An antibody Fv against the DUF7352 domain-containing protein of Amycolatopsis

The surface this binder covers is a largely greasy patch on the DUF7352 domain-containing protein. Strands supply leucines, tryptophan, histidines and smaller aliphatic side chains; loops add a second tryptophan, glycines, an asparagine and two acids. The binder is an antibody Fv with a heavy chain (HC) and a light chain (LC). Structures and binding outcomes alike are model predictions here, not experimental findings.

Target sequence: MTTIWKYPLEIADRQTLRMPAGARLLTAQLQHGHLTLWAEVDPAAEPEDRTIAIVGTGNPMPVGAAEYLATAQAWVGHLVWHVFEVFS

Starting binder, HC then LC: VH: QVQLVQSGAEVKKPGASVKVSCKASGYTFTGYLMNWVRQAPGQGLEWMGWILPFDGRTNYAQKVQGRVTMTADTSTSTAYMDLRSLRSDDTAVYYCARIQLLKYNESVSDRYVWGQGTTVTVSS VL: DIVMTQTPLSLSVTPGQPASISCKSSQSLLDSDGITYLYWYLQKPGQPPQLLIYEGSNRFSGVPDRFSGSGSGTDFTLKISRVEAEDVGIYYCMQMFSRTITFGQGTKVEIK

This is the structural model for those sequences.
């Protein structure tokens, strides 16, 4: 049985999230001013590591294979964050 | 605990440059703007600019545009403000300040932190 | 740039009496996220500025309840219900709604 969990993100060019295996990433947005990722998960699945990259507009794409997830605007739209999953 | 610790006082002659440092600790340095604010003797607070250490982008106040360079060294969590072609009216206390960019799960007291200030005196 | 205009620029207050400081912005500081990007600072003599009020009306940690911030849009007020000797200093309003941060001119508060 699957459900939706949320994961807070740091503003960093790479970070690791520990998630139930096979989680499907849904989107990322600011929630209460904090960049947050939502995923469909099976809580009974064994945990695995997932790599998330944050890219600012005009910055280089992540190194390696990457899948775009979402774009979030922060601070009255003055800063814009693009969220990717990165595959080693 | 978030802390900003600045370099010591400087005395300079007109036409010289000054580089003030601001060492940050207790937070993810890349994720927050670092502001520089100065205050001339007997005057109000004057914003000089900010840097985003994540990618090095900056925004400078018009009054100092062309004379200021703000940089960040993410390996040492240190921000720098370099002001060139100094004039006597650049005599001021210079502050670095962290202003909360996002409402993260930090306590409010950690979101709004100022350095202790660095006195720069420009005289002939 | 968003212009921040404080009035008065100076106050001389009898201890125990109220004080009120006005700050007007040249445009609204309220964002669609519901946050008002207006801040009040106190700078005591010889010290860096200290935050009093964040996001329009929220009292910062450790700030006495005699300080209150109010207002919306473009008109903001800082009130001190009973001024004490330790409240002497220069008060600044600040906005960070725009990419360019600006301060009011400052209001010097003294005890008569």
């Amino acid at each position: 049985m699957t459900t939706i969990w949320k994961y807070p993100l740091e503003i960093a060019d790479r970070q690791t999230l520990r998630m139930p295996a096979g989680a499907r990433l849904l989107t990322a947005q600011l929630q209460h001013g904090h960049l947050t990722l939502w995923a469909e998960v099976d809580p009974a699945a064994e945990p695995e590591d997932r790599t998330i990259a944050i890219v600012g507009t005009g910055n280089p794409m992540p190194v390696g294979a990457a899948e775009y997830l979402a774009t979030a605007q922060a601070w009255v739209g003055h800063l814009v964050w693009h969220v990717f999953e990165v595959f080693s | 605990q978030v802390q900003l610790v600045q370099s010591g006082a400087e005395v300079k002659k007109p036409g010289a440059s000054v580089k003030v440092s601001c060492k940050a600790s207790g937070y993810t340095f890349t994720g927050y703007l670092m502001n520089w604010v100065r205050q001339a003797p007997g005057q109000g607070l004057e914003w000089m600019g900010w840097i985003l250490p994540f990618d090095g982008r900056t925004n400078y106040a018009q009054k100092v545009q062309g004379r200021v360079t703000m940089t960040a060294d993410t390996s040492t969590s240190t921000a720098y403000m370099d002001l060139r072609s100094l004039r006597s009216d650049d005599t001021a206390v210079y502050y670095c300040a962290r202003i909360q960019l996002l409402k993260y799960n930090e306590s409010v007291s950690d979101r709004y932190v100022w350095g202790q200030g660095t006195t720069v005196t420009v005289s002939s | 740039d968003i212009v921040m205009t404080q009035t008065p620029l100076s106050l001389s207050v009898t201890p125990g009496q109220p004080a009120s400081i006005s700050c007007k912005s040249s445009q609204s500081l309220l964002d669609s996220d519901g946050i008002t990007y207006l801040y009040w600072y106190l700078q005591k003599p010889g010290q860096p500025p200290q935050l009093l009020i964040y996001e329009g009306s929220n009292r910062f940690s450790g700030v006495p309840d005699r300080f209150s911030g109010s207002g919306s849009g473009t008109d903001f007020t800082l009130k001190i219900s009973r001024v004490e000797a330790e409240d002497v200093g220069i008060y600044y309003c600040m906005q960070m709604f725009s990419r360019t941060i600006t301060f009011g001119q400052g209001t010097k508060v003294e005890i008569k």

Numbering runs sequentially along each chain. In the starting model, HC F54 packs across target I11, A12, D13, I54 and W81, while HC L33, W50 and L101 surround target W75. LC D31, Y37 and F97 lie on target V76. This is the first reference.

Problem: Is it correct to say that the candidate with HC substitutions L to W at position 52, F to H at 54, L to Y at 101 and L to W at 102 outperforms the reference?

Solution: Incorrect; it is predicted to underperform by a wide margin, and the reference stays. L52 packs on target W81, F54 spans the I11 to W81 patch, L101 packs on W75, and L102 only grazes the target. The model settles on no reliable placement for the replacements. Histidine is smaller and more polar than phenylalanine, which probably suits the greasy patch less well.

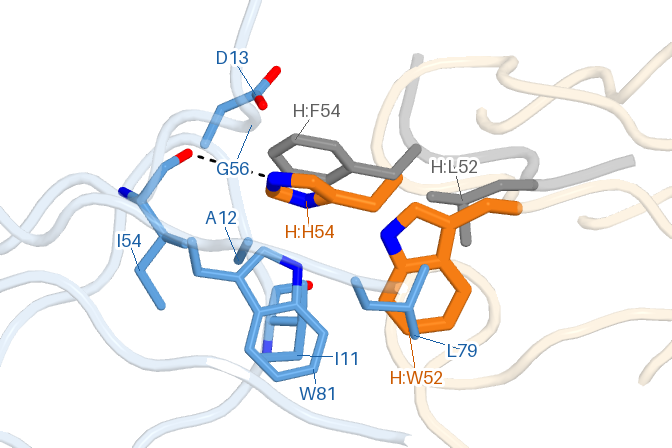
Close-up of L to W at position 52 and F to H at position 54 in the HC, with the old side chains gray, the new ones orange and target residues, including I11, I54 and W81, blue. Each close-up shows one of several predicted models, with close polar atoms joined by dashes; the description keeps to bonds found in a majority of the models.

Problem: Does pairing Y to P at HC position 104 with F to V at LC position 97 reduce the binder's affinity for the target?

Solution: Yes, it is predicted to reduce it, and the reference is kept. HC Y104, in CDR-H3, makes only light contact with target H34. LC F97, in CDR-L3, packs on V76 and gives a backbone H-bond to H78. The new pose is uncertain; valine offers less surface than phenylalanine, a likely cost at V76.

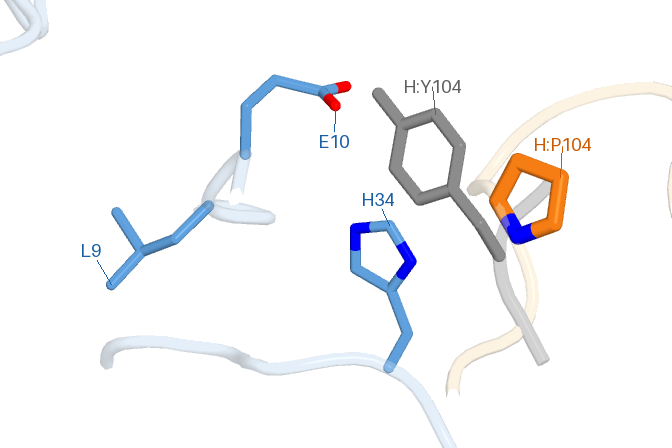
Close-up of Y to P at position 104 in the HC, with target L9, E10 and H34.

Problem: Do L to Y at position 52, D to N at 55 and T to L at 58 in the HC, with T to S at LC position 100, make the association less stable?

Solution: No, the association is predicted to become more stable, and this candidate becomes the reference. In CDR-H2, L52 packed on target W81; Y52 packs on L79 and H-bonds to W81. N55 keeps the H-bond to N59 but not the packing. Positions 58 and 100 have no steady contact before or after. Nearby, HC R57 gains an H-bond to the backbone of H78. Tyrosine can both pack and H-bond, which may help here, though the four changes are not separated.

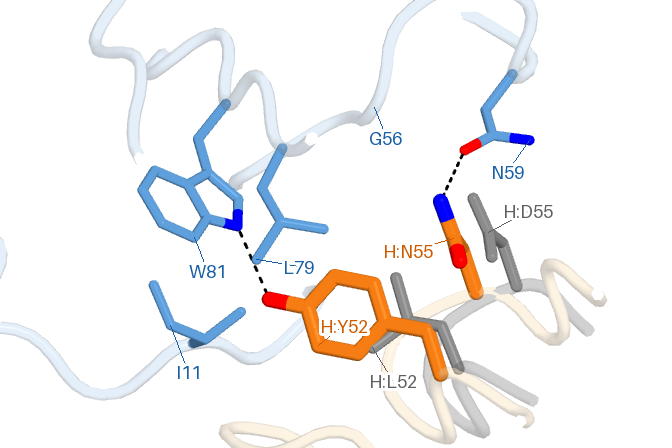
Close-up of L to Y at position 52 and D to N at position 55 in the HC, with target N59, L79 and W81 among the residues drawn.

Problem: Is it correct to say that N to V at HC position 55, with Y to F at 37, F to D at 97 and S to L at 98 in the LC, outperforms the reference?

Solution: Incorrect; it is predicted to fall far short, so the reference stands. N55 H-bonds to target N59, Y37 packs on W75 and V76, F97 packs on V76, and S98 hardly meets the target. None of the new side chains has a trustworthy position. A charged aspartate facing greasy V76 is a plausible problem.

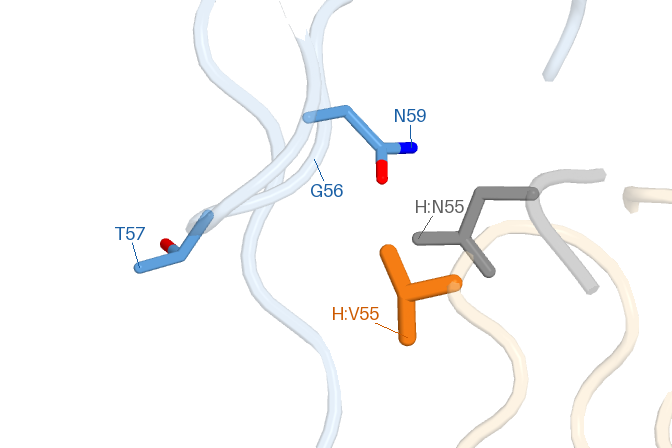
Close-up of N to V at position 55 in the HC, with target G56, T57 and N59.

Problem: Does the candidate with T to S at position 28, F to K at 54 and L to R at 101 in the HC, plus R to G at LC position 99, have reduced affinity for the target?

Solution: Yes, affinity is predicted to drop heavily; the reference is unchanged. T28 H-bonds to and packs on target E10, F54 covers I11, A12, I54, V55 and W81, L101 touches W75 and L79, and LC R99 packs on H78. The modelled pose is not dependable. Two positive charges replacing greasy side chains probably fit this surface poorly.

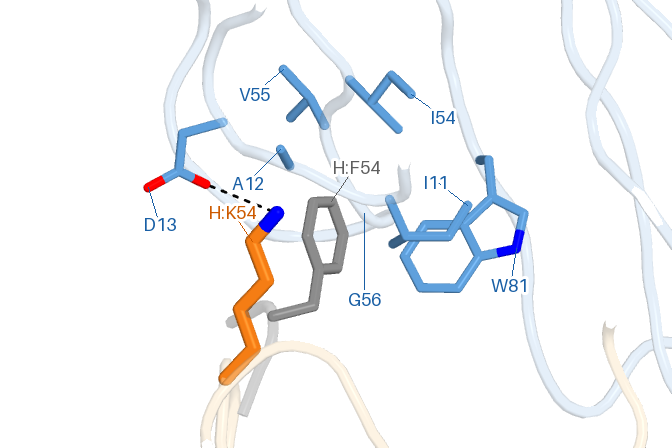
Close-up of F to K at position 54 in the HC, with target I11, I54, V55 and W81 among the residues drawn.

Problem: Do R to N at position 57 and N to D at position 105, both in the HC, make the association less stable?

Solution: No, it is predicted to become more stable, and the reference moves to this candidate. N57 gives up R57's H-bond to the backbone of target H78 and just brushes N59. In CDR-H3, N105 had no steady contact, whereas D105 H-bonds to and packs on H34. Packing of HC L101 on L79 and LC M96 on W75 is lost. An acid beside a histidine is a favorable pairing, which may outweigh those losses.

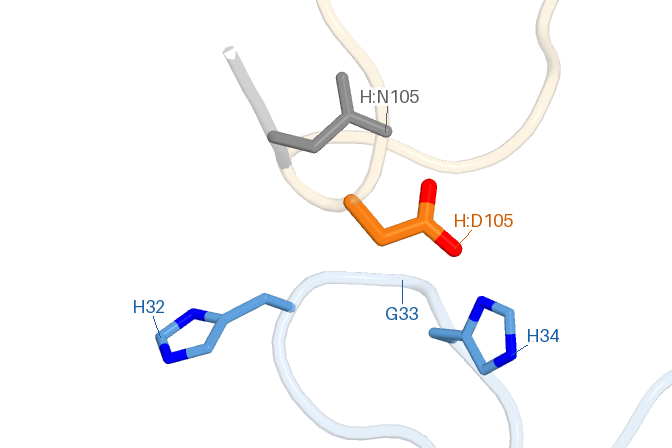
Close-up of N to D at position 105 in the HC, with target H32, G33 and H34.

Problem: Is it correct to say that T to S at position 28, G to D at 31, L to V at 101 and D to Y at 105, all in the HC, outperform the reference?

Solution: Incorrect; the candidate is predicted to underperform, and the reference holds. S28 only grazes target E10, and D31 places a like charge close to it. Y105 keeps both the H-bond and the packing on H34. V101 loses W75, although HC Q100 now packs there. Valine is shorter than leucine, which may explain that lost contact.

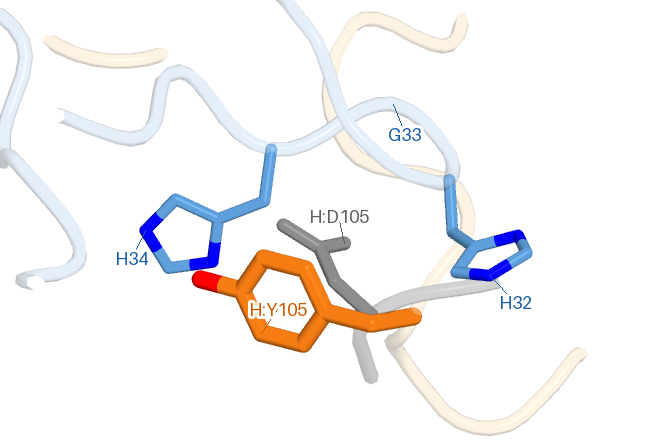
Close-up of D to Y at position 105 in the HC, with target H32, G33 and H34.

Problem: Does combining L to F at position 33 with L to T at position 101 in the HC reduce affinity for the target?

Solution: Yes, a large reduction is predicted, and the reference remains. F33 holds target W75 and adds L79, but T101 loses W75. Q100 reaches W75 instead, while F54 drops W81. Threonine is smaller and more polar than leucine, a likely handicap beside tryptophan.

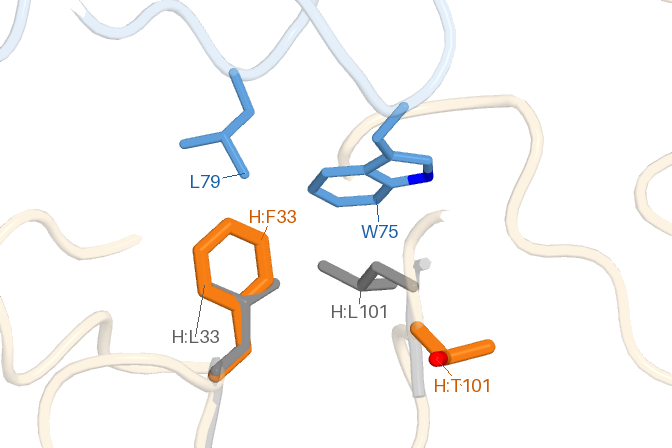
Close-up of L to F at position 33 and L to T at position 101 in the HC, with target W75 and L79.

Problem: Do G to T at position 31, W to Y at 50 and Y to F at 52 in the HC, with D to V at LC position 31, make the association less stable?

Solution: Yes, much less stable by prediction; the reference is retained. HC G31 lightly meets target I11, W50 packs on W75, Y52 packs on L79 and H-bonds to W81, and LC D31 packs on V76. The new arrangement cannot be read with confidence. Phenylalanine has no hydroxyl, so the H-bond from position 52 is probably lost.

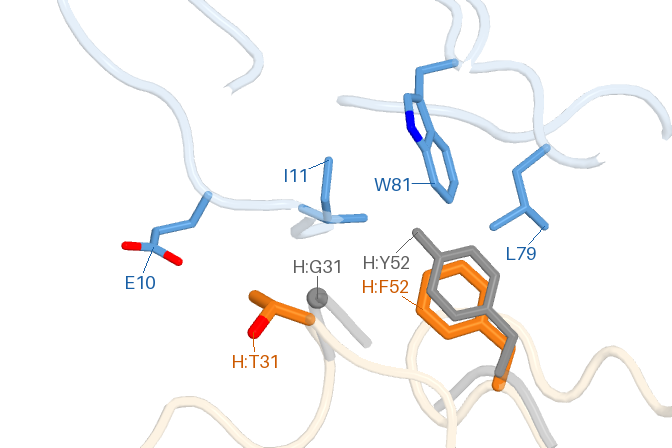
Close-up of Y to F at position 52 and G to T at position 31 in the HC, with target E10, I11, L79 and W81.

Problem: Is it correct to say that T to S at position 30, G to R at 31, L to F at 33 and N to T at 55 in the HC outperform the reference?

Solution: Incorrect; the candidate is predicted to do worse, and the reference stays. R31 forms a salt bridge with target E10, and F33 packs on W75 and L79. However, S30 loses T30's H-bond to the I11 backbone, T28 loses E10, and F54 loses V55. T55 contacts N59 only through a backbone H-bond. The new salt bridge may largely replace T28's contact rather than add to it.

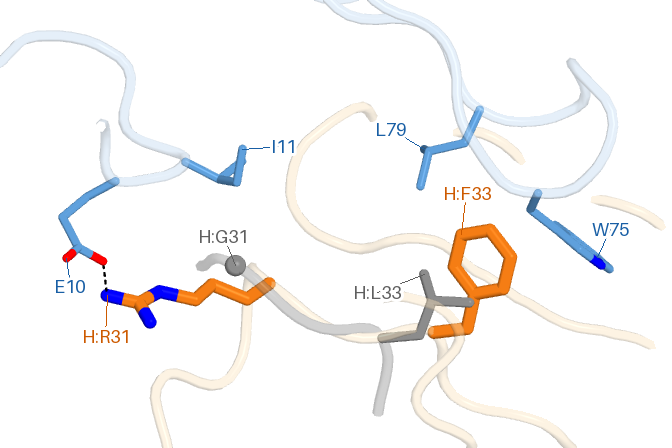
Close-up of L to F at position 33 and G to R at position 31 in the HC, with target E10, I11, W75 and L79.

Problem: Does the candidate with Y to F at position 52 and L to Q at 102 in the HC, plus Y to F at 37 and F to M at 97 in the LC, have reduced affinity for the target?

Solution: Yes, greatly reduced by prediction, so the reference is kept. F52 packs on target I11, L79 and W81 but lacks the H-bond to W81. Q102 trades packing on W81 for G33. LC F37 and M97 preserve their predecessors' contacts. Polar glutamine is probably a poorer partner than leucine for this greasy area.

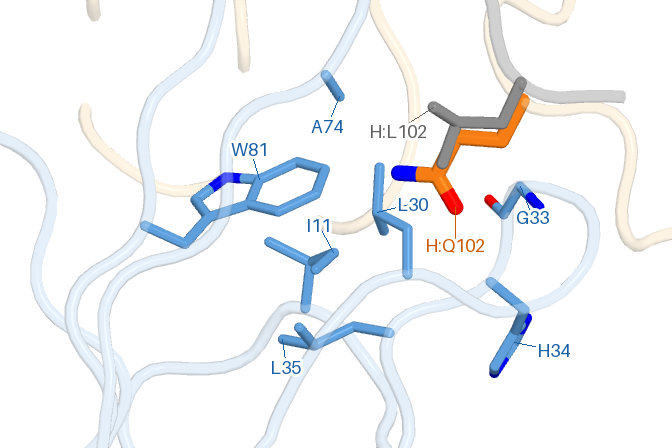
Close-up of L to Q at position 102 in the HC, with target L30, G33 and W81 among the residues drawn.

Problem: Do Y to F at position 52 and K to Y at 103 in the HC, with Y to W at 37 and F to Y at 97 in the LC, make the association less stable?

Solution: Yes, less stable by prediction; the reference is unchanged. Y103 packs on target H32, G33 and H34 but loses K103's backbone-to-backbone H-bond with G33. F52 again lacks the H-bond to W81. LC W37 and Y97 keep the earlier contacts, while Q100 replaces L101 on W75. The lost H-bonds may matter, but the contacts do not settle it.

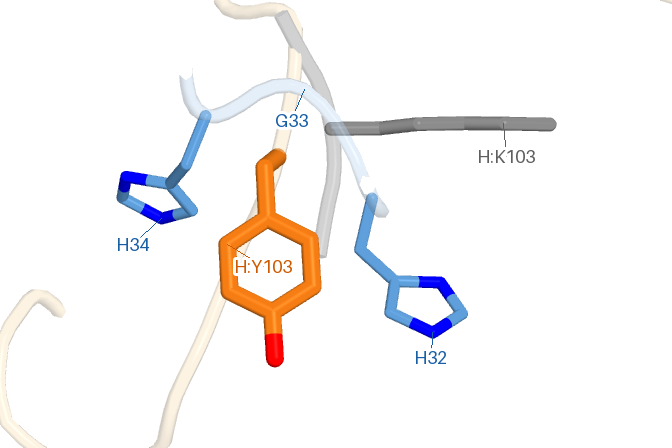
Close-up of K to Y at position 103 in the HC, with target H32, G33 and H34.

Problem: Is it correct to say that Y to W at position 37 and F to N at position 97, both in the LC, outperform the reference?

Solution: Incorrect; the candidate is predicted to be far weaker, and the reference stands. Y37 packs on target W75 and V76; F97 packs on V76 and gives H78 a backbone H-bond. The replacements have no clear pose. Asparagine is polar and has no ring, a likely disadvantage against V76.

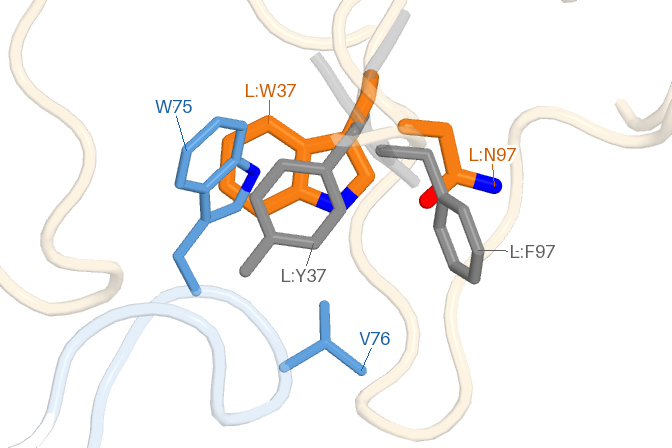
Close-up of Y to W at position 37 and F to N at position 97 in the LC, with target W75 and V76.

Problem: Does L to Y at HC position 101, with D to L at 31, Y to D at 37 and R to H at 99 in the LC, reduce affinity for the target?

Solution: Yes, a steep loss is predicted, and the reference remains. L101 packs on target W75, LC D31 on V76, Y37 on both, and R99 on H78. What the new side chains do is unresolved. Replacing an aromatic ring with a charged aspartate at position 37 probably weakens that greasy contact.

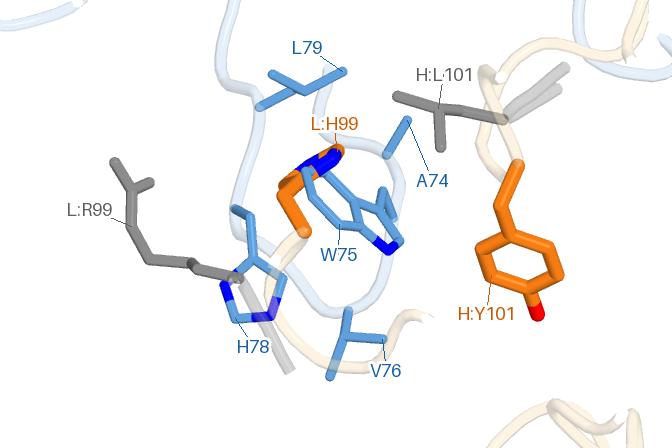
Close-up of R to H at position 99 in the LC and L to Y at position 101 in the HC, laid onto the earlier design's pose, with target W75, V76 and H78 among the residues drawn.

Problem: Do T to R at position 28, N to V at 55, L to H at 101 and D to N at 105 in the HC make the association less stable?

Solution: Yes, less stable by prediction, so the reference is retained. R28 gains a salt bridge with target E10, and LC M96 packs on W75. Against that, V55 packs on N59 without the H-bond, H101 scarcely meets W75, N105 loses H34, and F54 loses V55. Asparagine lacks aspartate's charge, which may explain the lost contact with H34.

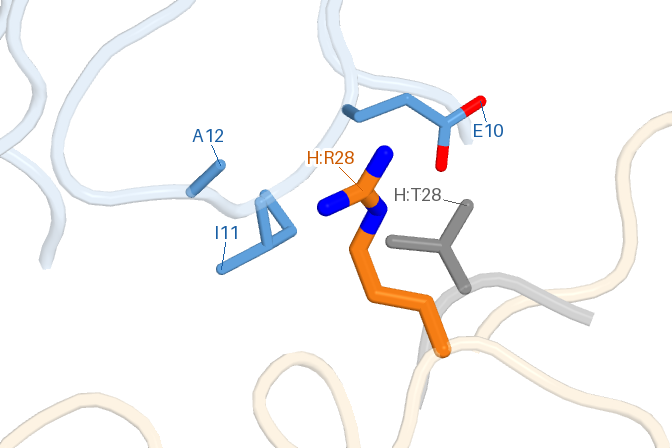
Close-up of T to R at position 28 in the HC, with target E10, I11 and A12.

Problem: Is it correct to say that F to S at HC position 29, with L to V at 30, F to Y at 97 and I to L at 101 in the LC, outperforms the reference?

Solution: Correct; it is predicted to outperform the reference and takes its place. Y97 keeps the packing on target V76 and the backbone H-bond to H78. LC L101 lightly meets W75; positions 29 and 30 have no steady contact before or after. Elsewhere, HC L102 gains I11 and L30, and K103 packs on G33, while T28 loses E10 and F54 loses V55. The contacts do not show which substitution helps.

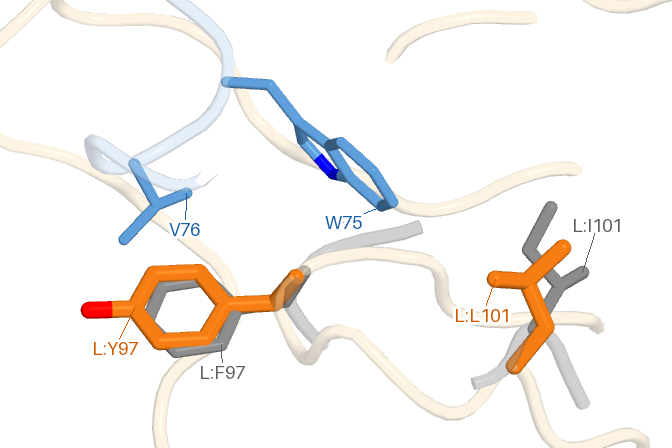
Close-up of F to Y at position 97 and I to L at position 101 in the LC, with target W75 and V76.

This last candidate is the overall best, predicted to bind far better than the starting design.

Final binder, HC then LC: VH: QVQLVQSGAEVKKPGASVKVSCKASGYTSTGYLMNWVRQAPGQGLEWMGWIYPFNGNLNYAQKVQGRVTMTADTSTSTAYMDLRSLRSDDTAVYYCARIQLLKYDESVSDRYVWGQGTTVTVSS VL: DIVMTQTPLSLSVTPGQPASISCKSSQSLVDSDGITYLYWYLQKPGQPPQLLIYEGSNRFSGVPDRFSGSGSGTDFTLKISRVEAEDVGIYYCMQMYSRSLTFGQGTKVEIK

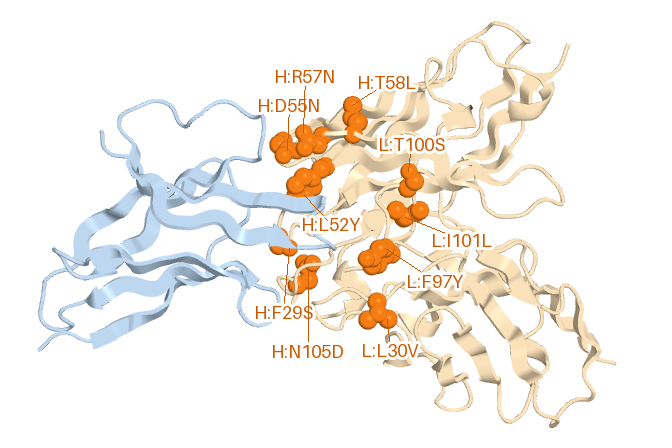
The whole final complex, with the target pale blue, the binder pale orange and the side chains that differ from the start shown as orange spheres.

What does this target want from a binder? The predictions favor greasy side chains around target W75: leucine at HC 33 and 101, and tryptophan at HC 50. Every replacement tried at these positions sits in a weaker candidate. Phenylalanine at HC 54 suits the I11, A12 and I54 patch; histidine and lysine there accompany large losses. At HC 52, tyrosine both packs and H-bonds, and candidates with phenylalanine or tryptophan do worse.

At HC 105, aspartate is favored beside H34, and at HC 55, asparagine for its H-bond to N59. Leucine at HC 102 suits its greasy neighbors. In the final model, the side chain of HC Y104 also H-bonds to the backbone of L9 and L35. In the LC, tyrosine at 37 and an aromatic ring at 97 serve W75 and V76, though tyrosine at 97 also appears in one weaker candidate.

It seems best to avoid charge within the greasy patches, and not to count on a salt bridge to E10, since both candidates that gain one rank lower. Substitutions were always tested in groups, so each of these preferences remains provisional.